Substitutions in a minibinder directed at the nitroimidazole reductase NimA

The target is the Bacteroidota nitroimidazole reductase NimA, of the pyridoxamine 5'-phosphate oxidase superfamily.

Target sequence: MTDLTSSEVLNILNDNYTGHLGFTVEGNPFVLPISYYYDKEEHAIISYSAEGHKIDAMRKNPSASLFIAEVQSVYNWQSVLVHGTFEELKGTDAKQRLHQFTEGIQSIIQNKEDRETEFISEFSSKGYSHGVPVVYRIKILKITGKRKET

Starting binder sequence: SEADAEELRRFIRMAERMARFFERKGNHSAAKAVKDLVKWAKRKLNAGDVSDDVMIFSYFYFLNILEAVFRQ

A model of the two together, with the target as the first chain:
Amino acid sequence: MTDLTSSEVLNILNDNYTGHLGFTVEGNPFVLPISYYYDKEEHAIISYSAEGHKIDAMRKNPSASLFIAEVQSVYNWQSVLVHGTFEELKGTDAKQRLHQFTEGIQSIIQNKEDRETEFISEFSSKGYSHGVPVVYRIKILKITGKRKET
Amino acid sequence: SEADAEELRRFIRMAERMARFFERKGNHSAAKAVKDLVKWAKRKLNAGDVSDDVMIFSYFYFLNILEAVFRQ
């Protein structure tokens, strides 16, 4: 098992849109999957969420991590671990980052070989009446990467 | 503002293109979800009720649809 170069780490960040977010609640570690977008210009992870325990926790303690893995087999994989701090975005910053996120995911979907999707819930504007989602970044403090090849 | 309205118009055009893409691929539930979001967005545009929050909700909901398709 060897370390990834900085270039390899950044490529993995940029080429993926899902990862596992680490955060703490009263000193206890939690891990949840998220969709994210790597903002190269600001060197930050961009994501969004409904209100809930994850967001409440990060408002109280902004220390967070993101783990991304590309697994081909038990003998061949690479991974990236990001350490950083949570920062909630508002207004123009939030919408600009969501726009960038949307363009990135659209491109992936349009290039993906399509198959029948199962169920997509009906649209509801109820959430708008009670507030908008939380848009946030993880400001990156440290990145490390590992590779396994046999 | 007029800048916000133009941004919402751009969003609507983008979303309509994506709805047509889903229709062509046979993903009718995604297409319907996007079309209903577009209908809501058009009502906001026509009422002059466009703000950063309208834009954030529009992108957020659209992303949820795209994520559901992407995960599958």
């Amino acid at each position: 098992m060897t370390d990834l170069t900085s270039s390899e780490v950044l490529n993995i960040l940029n080429d993926n849109y899902t990862g596992h977010l680490g955060f703490t609640v009263e000193g206890n570690p939690f891990v949840l999957p998220i969709s994210y977008y790597y903002d190269k210009e600001e060197h930050a992870i961009i994501s969004y969420s409904a209100e809930g325990h994850k967001i409440d926790a990060m408002r109280k303690n902004p220390s967070a991590s993101l783990f991304i893995a590309e697994v081909q087999s038990v003998y061949n994989w690479q991974s990236v671990l990001v350490h950083g701090t949570f920062e909630e975005l508002k207004g123009t910053d939030a919408k600009q980052r969501l726009h960038q996120f949307t363009e990135g995911i659209q491109s992936i979907i349009q290039n993906k070989e399509d198959r029948e999707t199962e169920f997509i819930s009906e649209f509801s504007s109820k959430g708008y009446s009670h507030g908008v989602p939380v848009v946030y970044r993880i400001k990156i403090l440290k990145i490390t990467g590992k590779r396994k090849e046999t | 503002s007029e800048a916000d309205a133009e941004e919402l118009r751009r969003f609507i055009r983008m979303a309509e293109r994506m709805a047509r893409f889903f229709e062509r691929k046979g993903n009718h539930s995604a297409a319907k979800a996007v079309k209903d979001l577009v209908k809501w967005a058009k009502r906001k545009l026509n009422a002059g009720d466009v703000s950063d929050d309208v834009m954030i909700f529009s992108y957020f909901y659209f992303l949820n649809i795209l994520e559901a398709v992407f995960r599958q």

All structures and changes in binding are computational predictions, and none has been checked by experiment.

(1) Introducing phenylalanine 57 to asparagine and glutamate 67 to arginine, both in binder helix 3, gives essentially no shift in predicted binding. Phe57 lies against target Phe123, Ser125, Gly127 and Tyr128, whereas asparagine only grazes that loop. Arg67 keeps the glutamate's hydrogen bond to target Ser35 but loses the one to Tyr48. New contacts between binder Tyr61 and target Tyr128 may compensate. The starting design remains the template, the best design so far on which each variant is built.

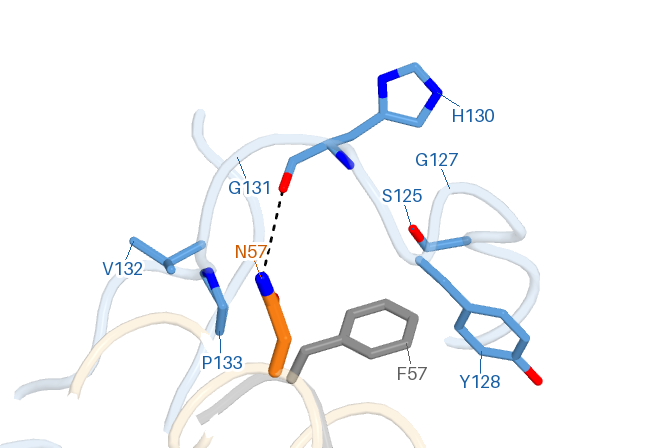
Phenylalanine 57 to asparagine, with the old side chain gray, the new one orange and target residues, including Tyr128 and Val132, blue. Here and below, any dashes link polar atoms that lie close in one sampled model; a bond that most other predictions lack is treated as absent in the text.

(2) Versus the template, tyrosine 59 to isoleucine with leucine 63 to tyrosine is predicted to bind far worse. In the template's helix 3, Tyr59 meets target Leu98 and His99, and Leu63 sits among target Tyr48, Phe101 and Thr102. The variant cannot be placed reliably on the target, so its contacts are unknown. A rigid ring may crowd the leucine site, but neither substitution is tested alone.

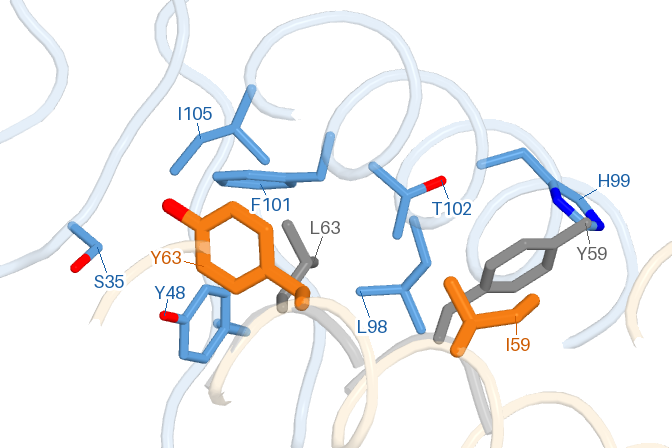
Leucine 63 to tyrosine and tyrosine 59 to isoleucine, near target Tyr48, Leu98, His99 and Phe101.

(3) Assessed for target binding, the variant with asparagine 27 to histidine and tyrosine 59 to lysine is predicted to bind far less strongly than the template. His27, in a binder loop, preserves the hydrogen bond to target Thr117. Lys59 still reaches target Leu98 and His99, but binder Glu7 loses its salt bridge to target Lys95. Replacing an aromatic ring with a positive charge near that lysine is a plausible cause.

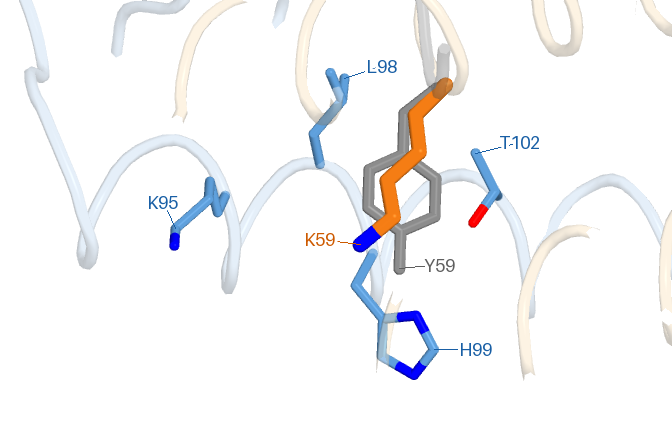
Tyrosine 59 to lysine, with target Lys95, Leu98, His99 and Thr102.

(4) The computed result for glutamate 7 to tryptophan with glutamate 67 to leucine is roughly unaltered binding. In binder helix 1, position 7 exchanges its salt bridge to target Lys95 for contact with Thr102. Position 67 gives up hydrogen bonds to target Ser35 and Tyr48 and meets Tyr17 and Ile105 instead. The binder also shifts on the target, and the even result could conceal opposing effects.

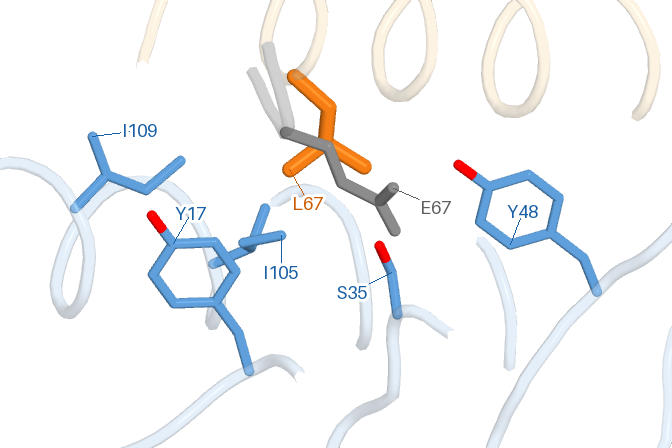
Glutamate 67 to leucine, with target Tyr17, Ser35, Tyr48 and Ile105.

(5) In terms of predicted binding, lysine 25 to histidine with leucine 37 to phenylalanine is a step backward from the template. Lys25, in binder helix 1, rests against target Asp114, which the shorter, mostly neutral histidine scarcely reaches. In helix 2, either residue at position 37 contacts target Phe123. Binder Glu7 also trades its salt bridge with target Lys95 for a hydrogen bond to His99, so poorer charge pairing may contribute.

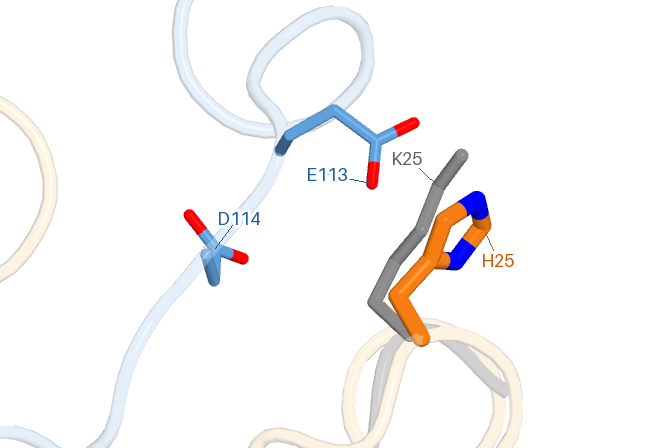
Lysine 25 to histidine, beside target Glu113 and Asp114.

(6) With serine 29 to tyrosine and leucine 63 to phenylalanine in place, modelled binding is far weaker than for the template. Ser29, in binder helix 2, originally skims target Glu118, Phe119 and Ile120. No dependable arrangement emerges for the variant. As in variant 2, a ring at position 63 accompanies a large loss, suggesting limited room beside target Tyr48 and Phe101, although binder Tyr29 may share responsibility.

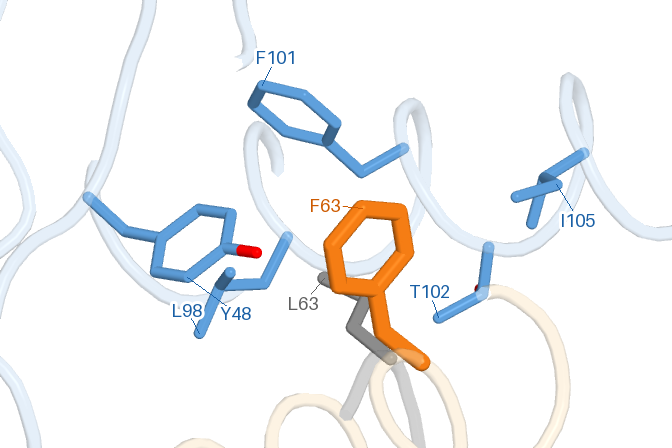
Leucine 63 to phenylalanine, among target Tyr48, Phe101, Thr102 and Ile105.

(7) Introducing leucine 37 to phenylalanine and isoleucine 56 to tryptophan gives a steep decline in predicted binding. Ile56, in binder helix 3, fits between target helix residues Ala94, Lys95 and Leu98 and loop residues Val132 and Pro133. The variant's position on the target is uncertain. Because binder Phe37 accompanies a smaller loss in variant 5, an oversized tryptophan in this largely nonpolar site is the likelier cause.

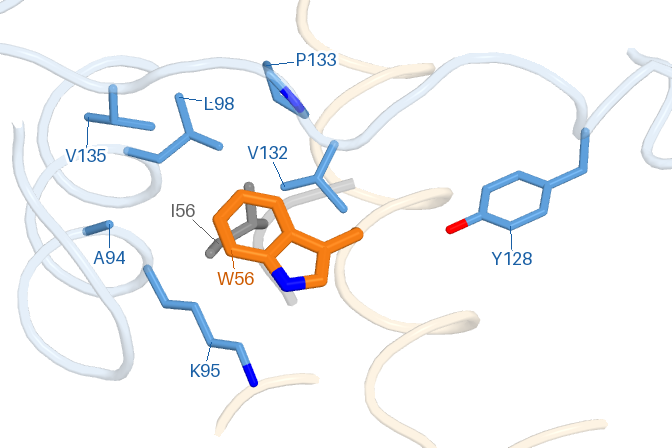
Isoleucine 56 to tryptophan, with target Ala94, Lys95, Leu98, Val132 and Pro133.

(8) Versus the template, tyrosine 59 to threonine with leucine 66 to tryptophan is expected to bind much worse. In binder helix 3, Thr59 touches target Leu98 and Thr102 but gives up His99. Trp66 retains target Ile105 and exchanges Gln106 and Ile109 for Ile108. Binder Met18 and Phe21 both lose target Gln110, suggesting that the changes in size also disturb the seating of helix 1.

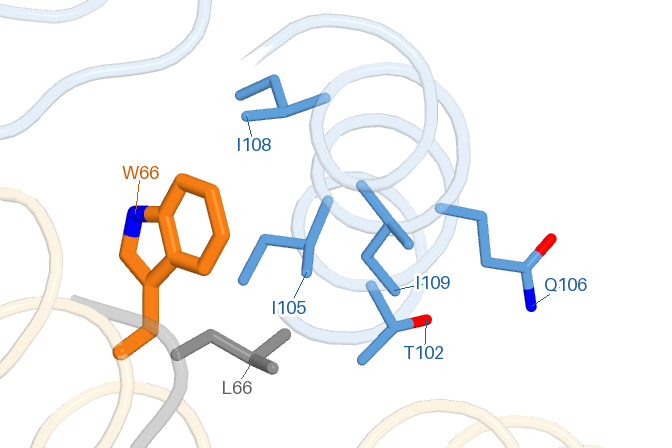
Leucine 66 to tryptophan, with target Ile105, Gln106, Ile108 and Ile109.

(9) Assessed on its own, glutamate 67 to leucine is predicted to bind the target more strongly than the template does. Leucine forfeits the hydrogen bonds to target Ser35 and Tyr48 but lies against both residues and Ile105, while binder Asn64 now hydrogen-bonds to that tyrosine. Leucine probably adds nonpolar contact and avoids the cost of burying a charge. By inference, binder Trp7 offsets this benefit in variant 4. The Leu67 variant becomes the template.

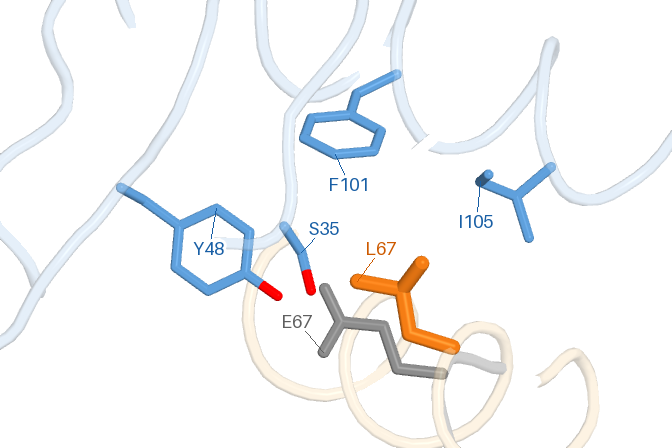
Glutamate 67 to leucine, with target Ser35, Tyr48, Phe101 and Ile105.

(10) The computed result for methionine 14 to serine with phenylalanine 60 to tyrosine is tighter binding. In binder helix 1, Ser14 replaces the methionine's simple contact with target Gln106 by a hydrogen bond, a natural pairing of hydroxyl and amide. In helix 3, Tyr60 keeps the ring contacts with target Tyr48 and Pro133. The gain cannot be assigned to either substitution, and both enter the template.

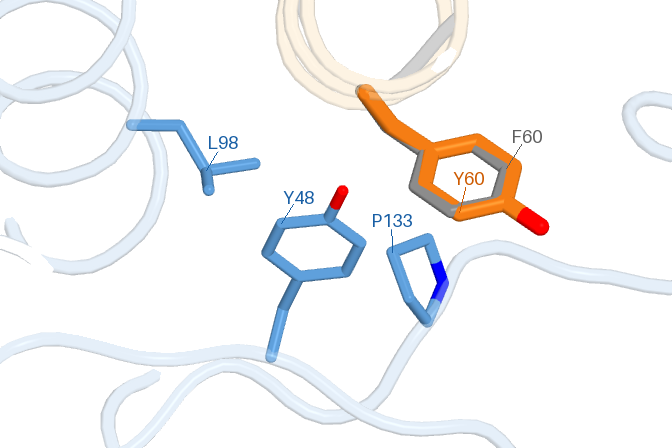
Phenylalanine 60 to tyrosine, with target Tyr48, Leu98 and Pro133.

(11) In terms of predicted binding, glycine 26 to tryptophan with leucine 37 to valine is neither a gain nor a loss. Binder loop position 26 has no lasting hold on the target with either residue. The shorter Val37 loses target Phe123, and binder Tyr61 loses hydrogen bonds to the backbone of the same target loop. These contacts may be dispensable, or offset as binder Lys25 meets target Asp114. The template is unchanged.

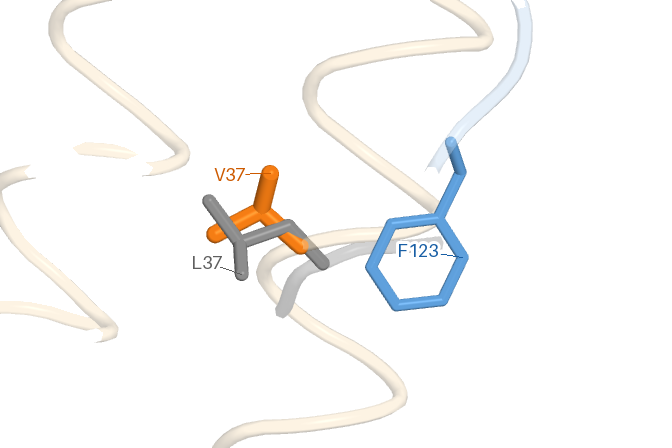
Leucine 37 to valine, shown with target Phe123.

(12) With phenylalanine 57 to methionine and phenylalanine 70 to leucine in place, modelled binding is stronger than for the template. Position 57 leaves the target stretch from Phe123 to Tyr128 for Gly131 and Val132. Near the end of helix 3, Leu70 keeps target Tyr17, Ile108 and Ile109, exchanges Lys112 for Ile105, and adds a backbone hydrogen bond to Tyr17. More flexible side chains may fit these surfaces better, though their separate effects are unknown. Both are carried forward.

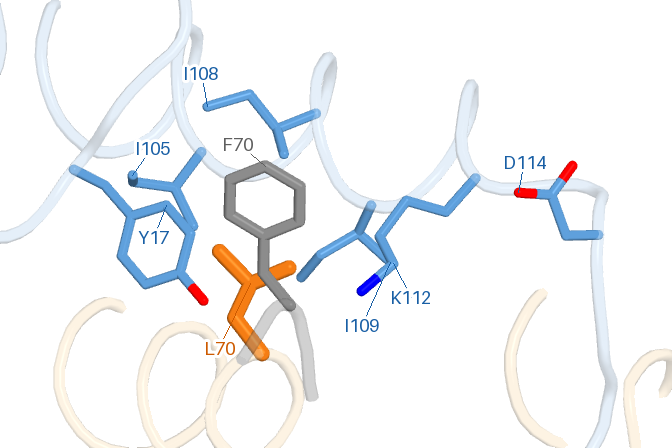
Phenylalanine 70 to leucine, with target Tyr17, Ile105, Ile108 and Ile109.

(13) Introducing tyrosine 59 to glutamine and tyrosine 61 to asparagine, both in helix 3, gives a decline in predicted binding. Gln59 hydrogen-bonds to target His99 and Thr102 but no longer touches Lys95. Asn61 keeps target Tyr128 and loses Phe123, and the bond from binder Leu70 to target Tyr17 disappears. The new hydrogen bonds apparently do not repay the lost aromatic surface.

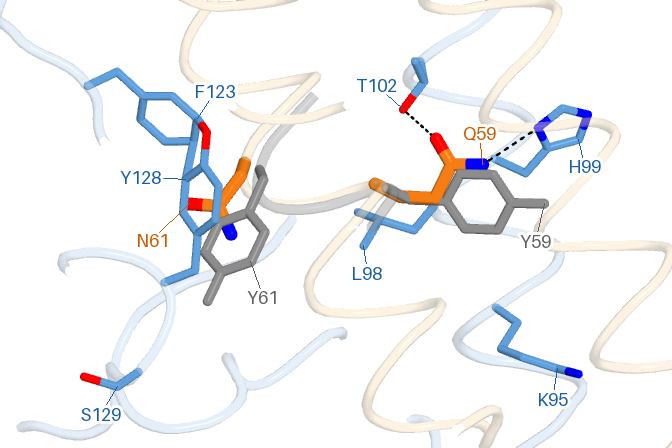
Tyrosine 59 to glutamine and tyrosine 61 to asparagine, with target His99, Thr102, Phe123 and Tyr128.

(14) Versus the template, methionine 55 to phenylalanine with methionine 57 to glutamine is predicted to bind about equally well. Early in binder helix 3, Phe55 leans on target Lys95 as methionine does. Gln57 keeps target Val132 and trades Gly131 for a hydrogen bond to the His130 backbone. This target loop seems to accept polar as well as nonpolar partners. Neither substitution is retained.

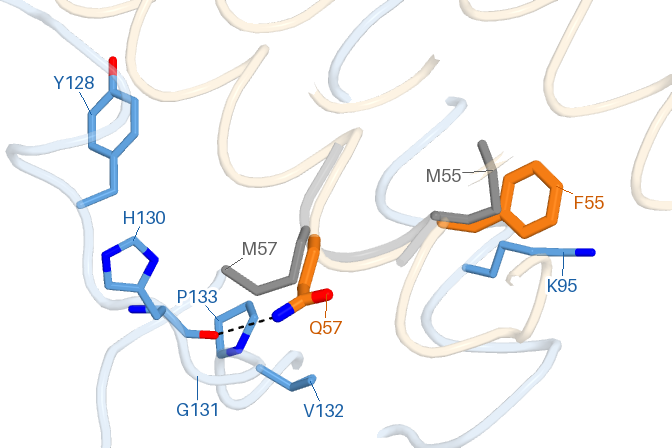
Methionine 57 to glutamine and methionine 55 to phenylalanine, with target Lys95, His130 and Val132.

(15) Assessed for target binding, the asparagine 64 to aspartate variant is expected to bind about as strongly as the template. This helix 3 position keeps its hydrogen bond to target Tyr48 and loses contact with Tyr128. Either side chain can accept a bond from a tyrosine hydroxyl, which may explain the tolerance. The template keeps Asn64.

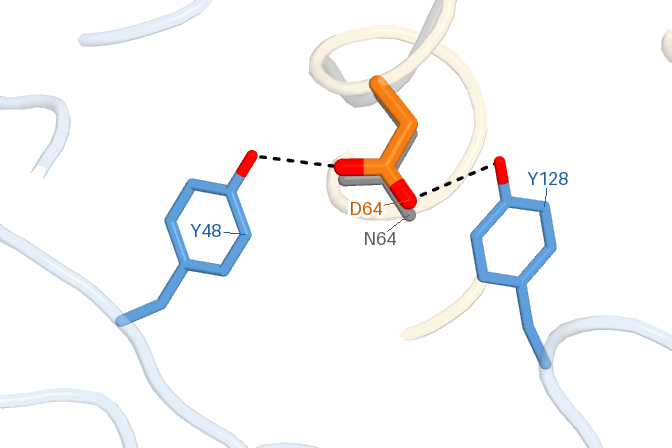
Asparagine 64 to aspartate, with target Tyr48 and Tyr128.

(16) The computed result for serine 29 to valine is essentially unaltered binding. In the template's helix 2, Ser29 now touches target Ile120 and hydrogen-bonds to the backbone of Phe119 and Ile120. Valine lacks the hydroxyl and makes no persistent contact. These bonds may be worth little more than the bonds to water they replace. The template keeps Ser29.

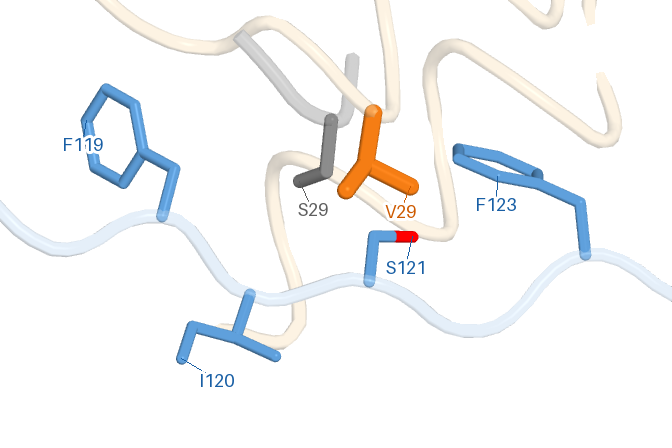
Serine 29 to valine, shown with target Phe119, Ile120, Ser121 and Phe123.

The best design overall is variant 12, which is predicted to bind far better than the start. It carries methionine 14 to serine, phenylalanine 57 to methionine, phenylalanine 60 to tyrosine, glutamate 67 to leucine and phenylalanine 70 to leucine.

Final binder sequence: SEADAEELRRFIRSAERMARFFERKGNHSAAKAVKDLVKWAKRKLNAGDVSDDVMIMSYYYFLNILLAVLRQ

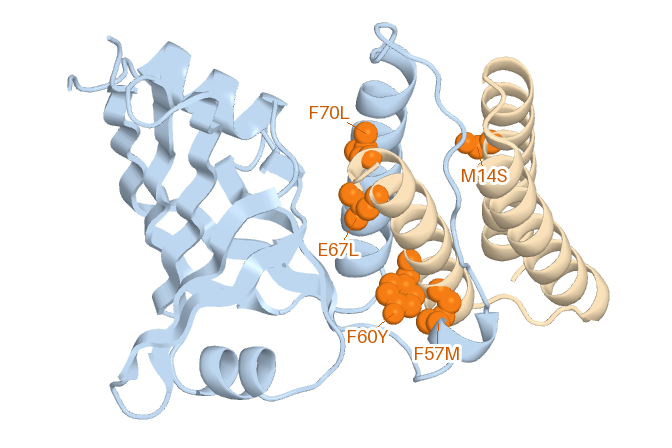
The final complex, with the target pale blue, the binder pale orange and side chains that differ from the start as orange spheres.

The predictions favor a binder whose helix 3 lays a mostly nonpolar face along the target helix from Ala94 to Ile109 and against target Tyr48. Medium-sized aliphatic side chains suit this face: binder Ile56, Leu63, Leu66, Leu67 and Leu70, of which only Leu67 has its benefit shown in isolation. Aromatic rings suit binder positions 59 to 61. Every variant lacking Tyr59 loses predicted binding, although each also carries another substitution.

Around this core, the favored design pairs binder Glu7 and Asp52 with target Lys95, binder Met18 and Phe21 with target Gln110, and an asparagine at position 64 with target Tyr48, where aspartate serves about as well. Binder positions 26, 55 and 57 appear more permissive, and position 29 accepts valine. The predictions argue against aromatic bulk at 56, 63 and 66, glutamate at 67, and smaller or positively charged replacements at 59. Overall, they favor well-fitted nonpolar contact over additional hydrogen bonds.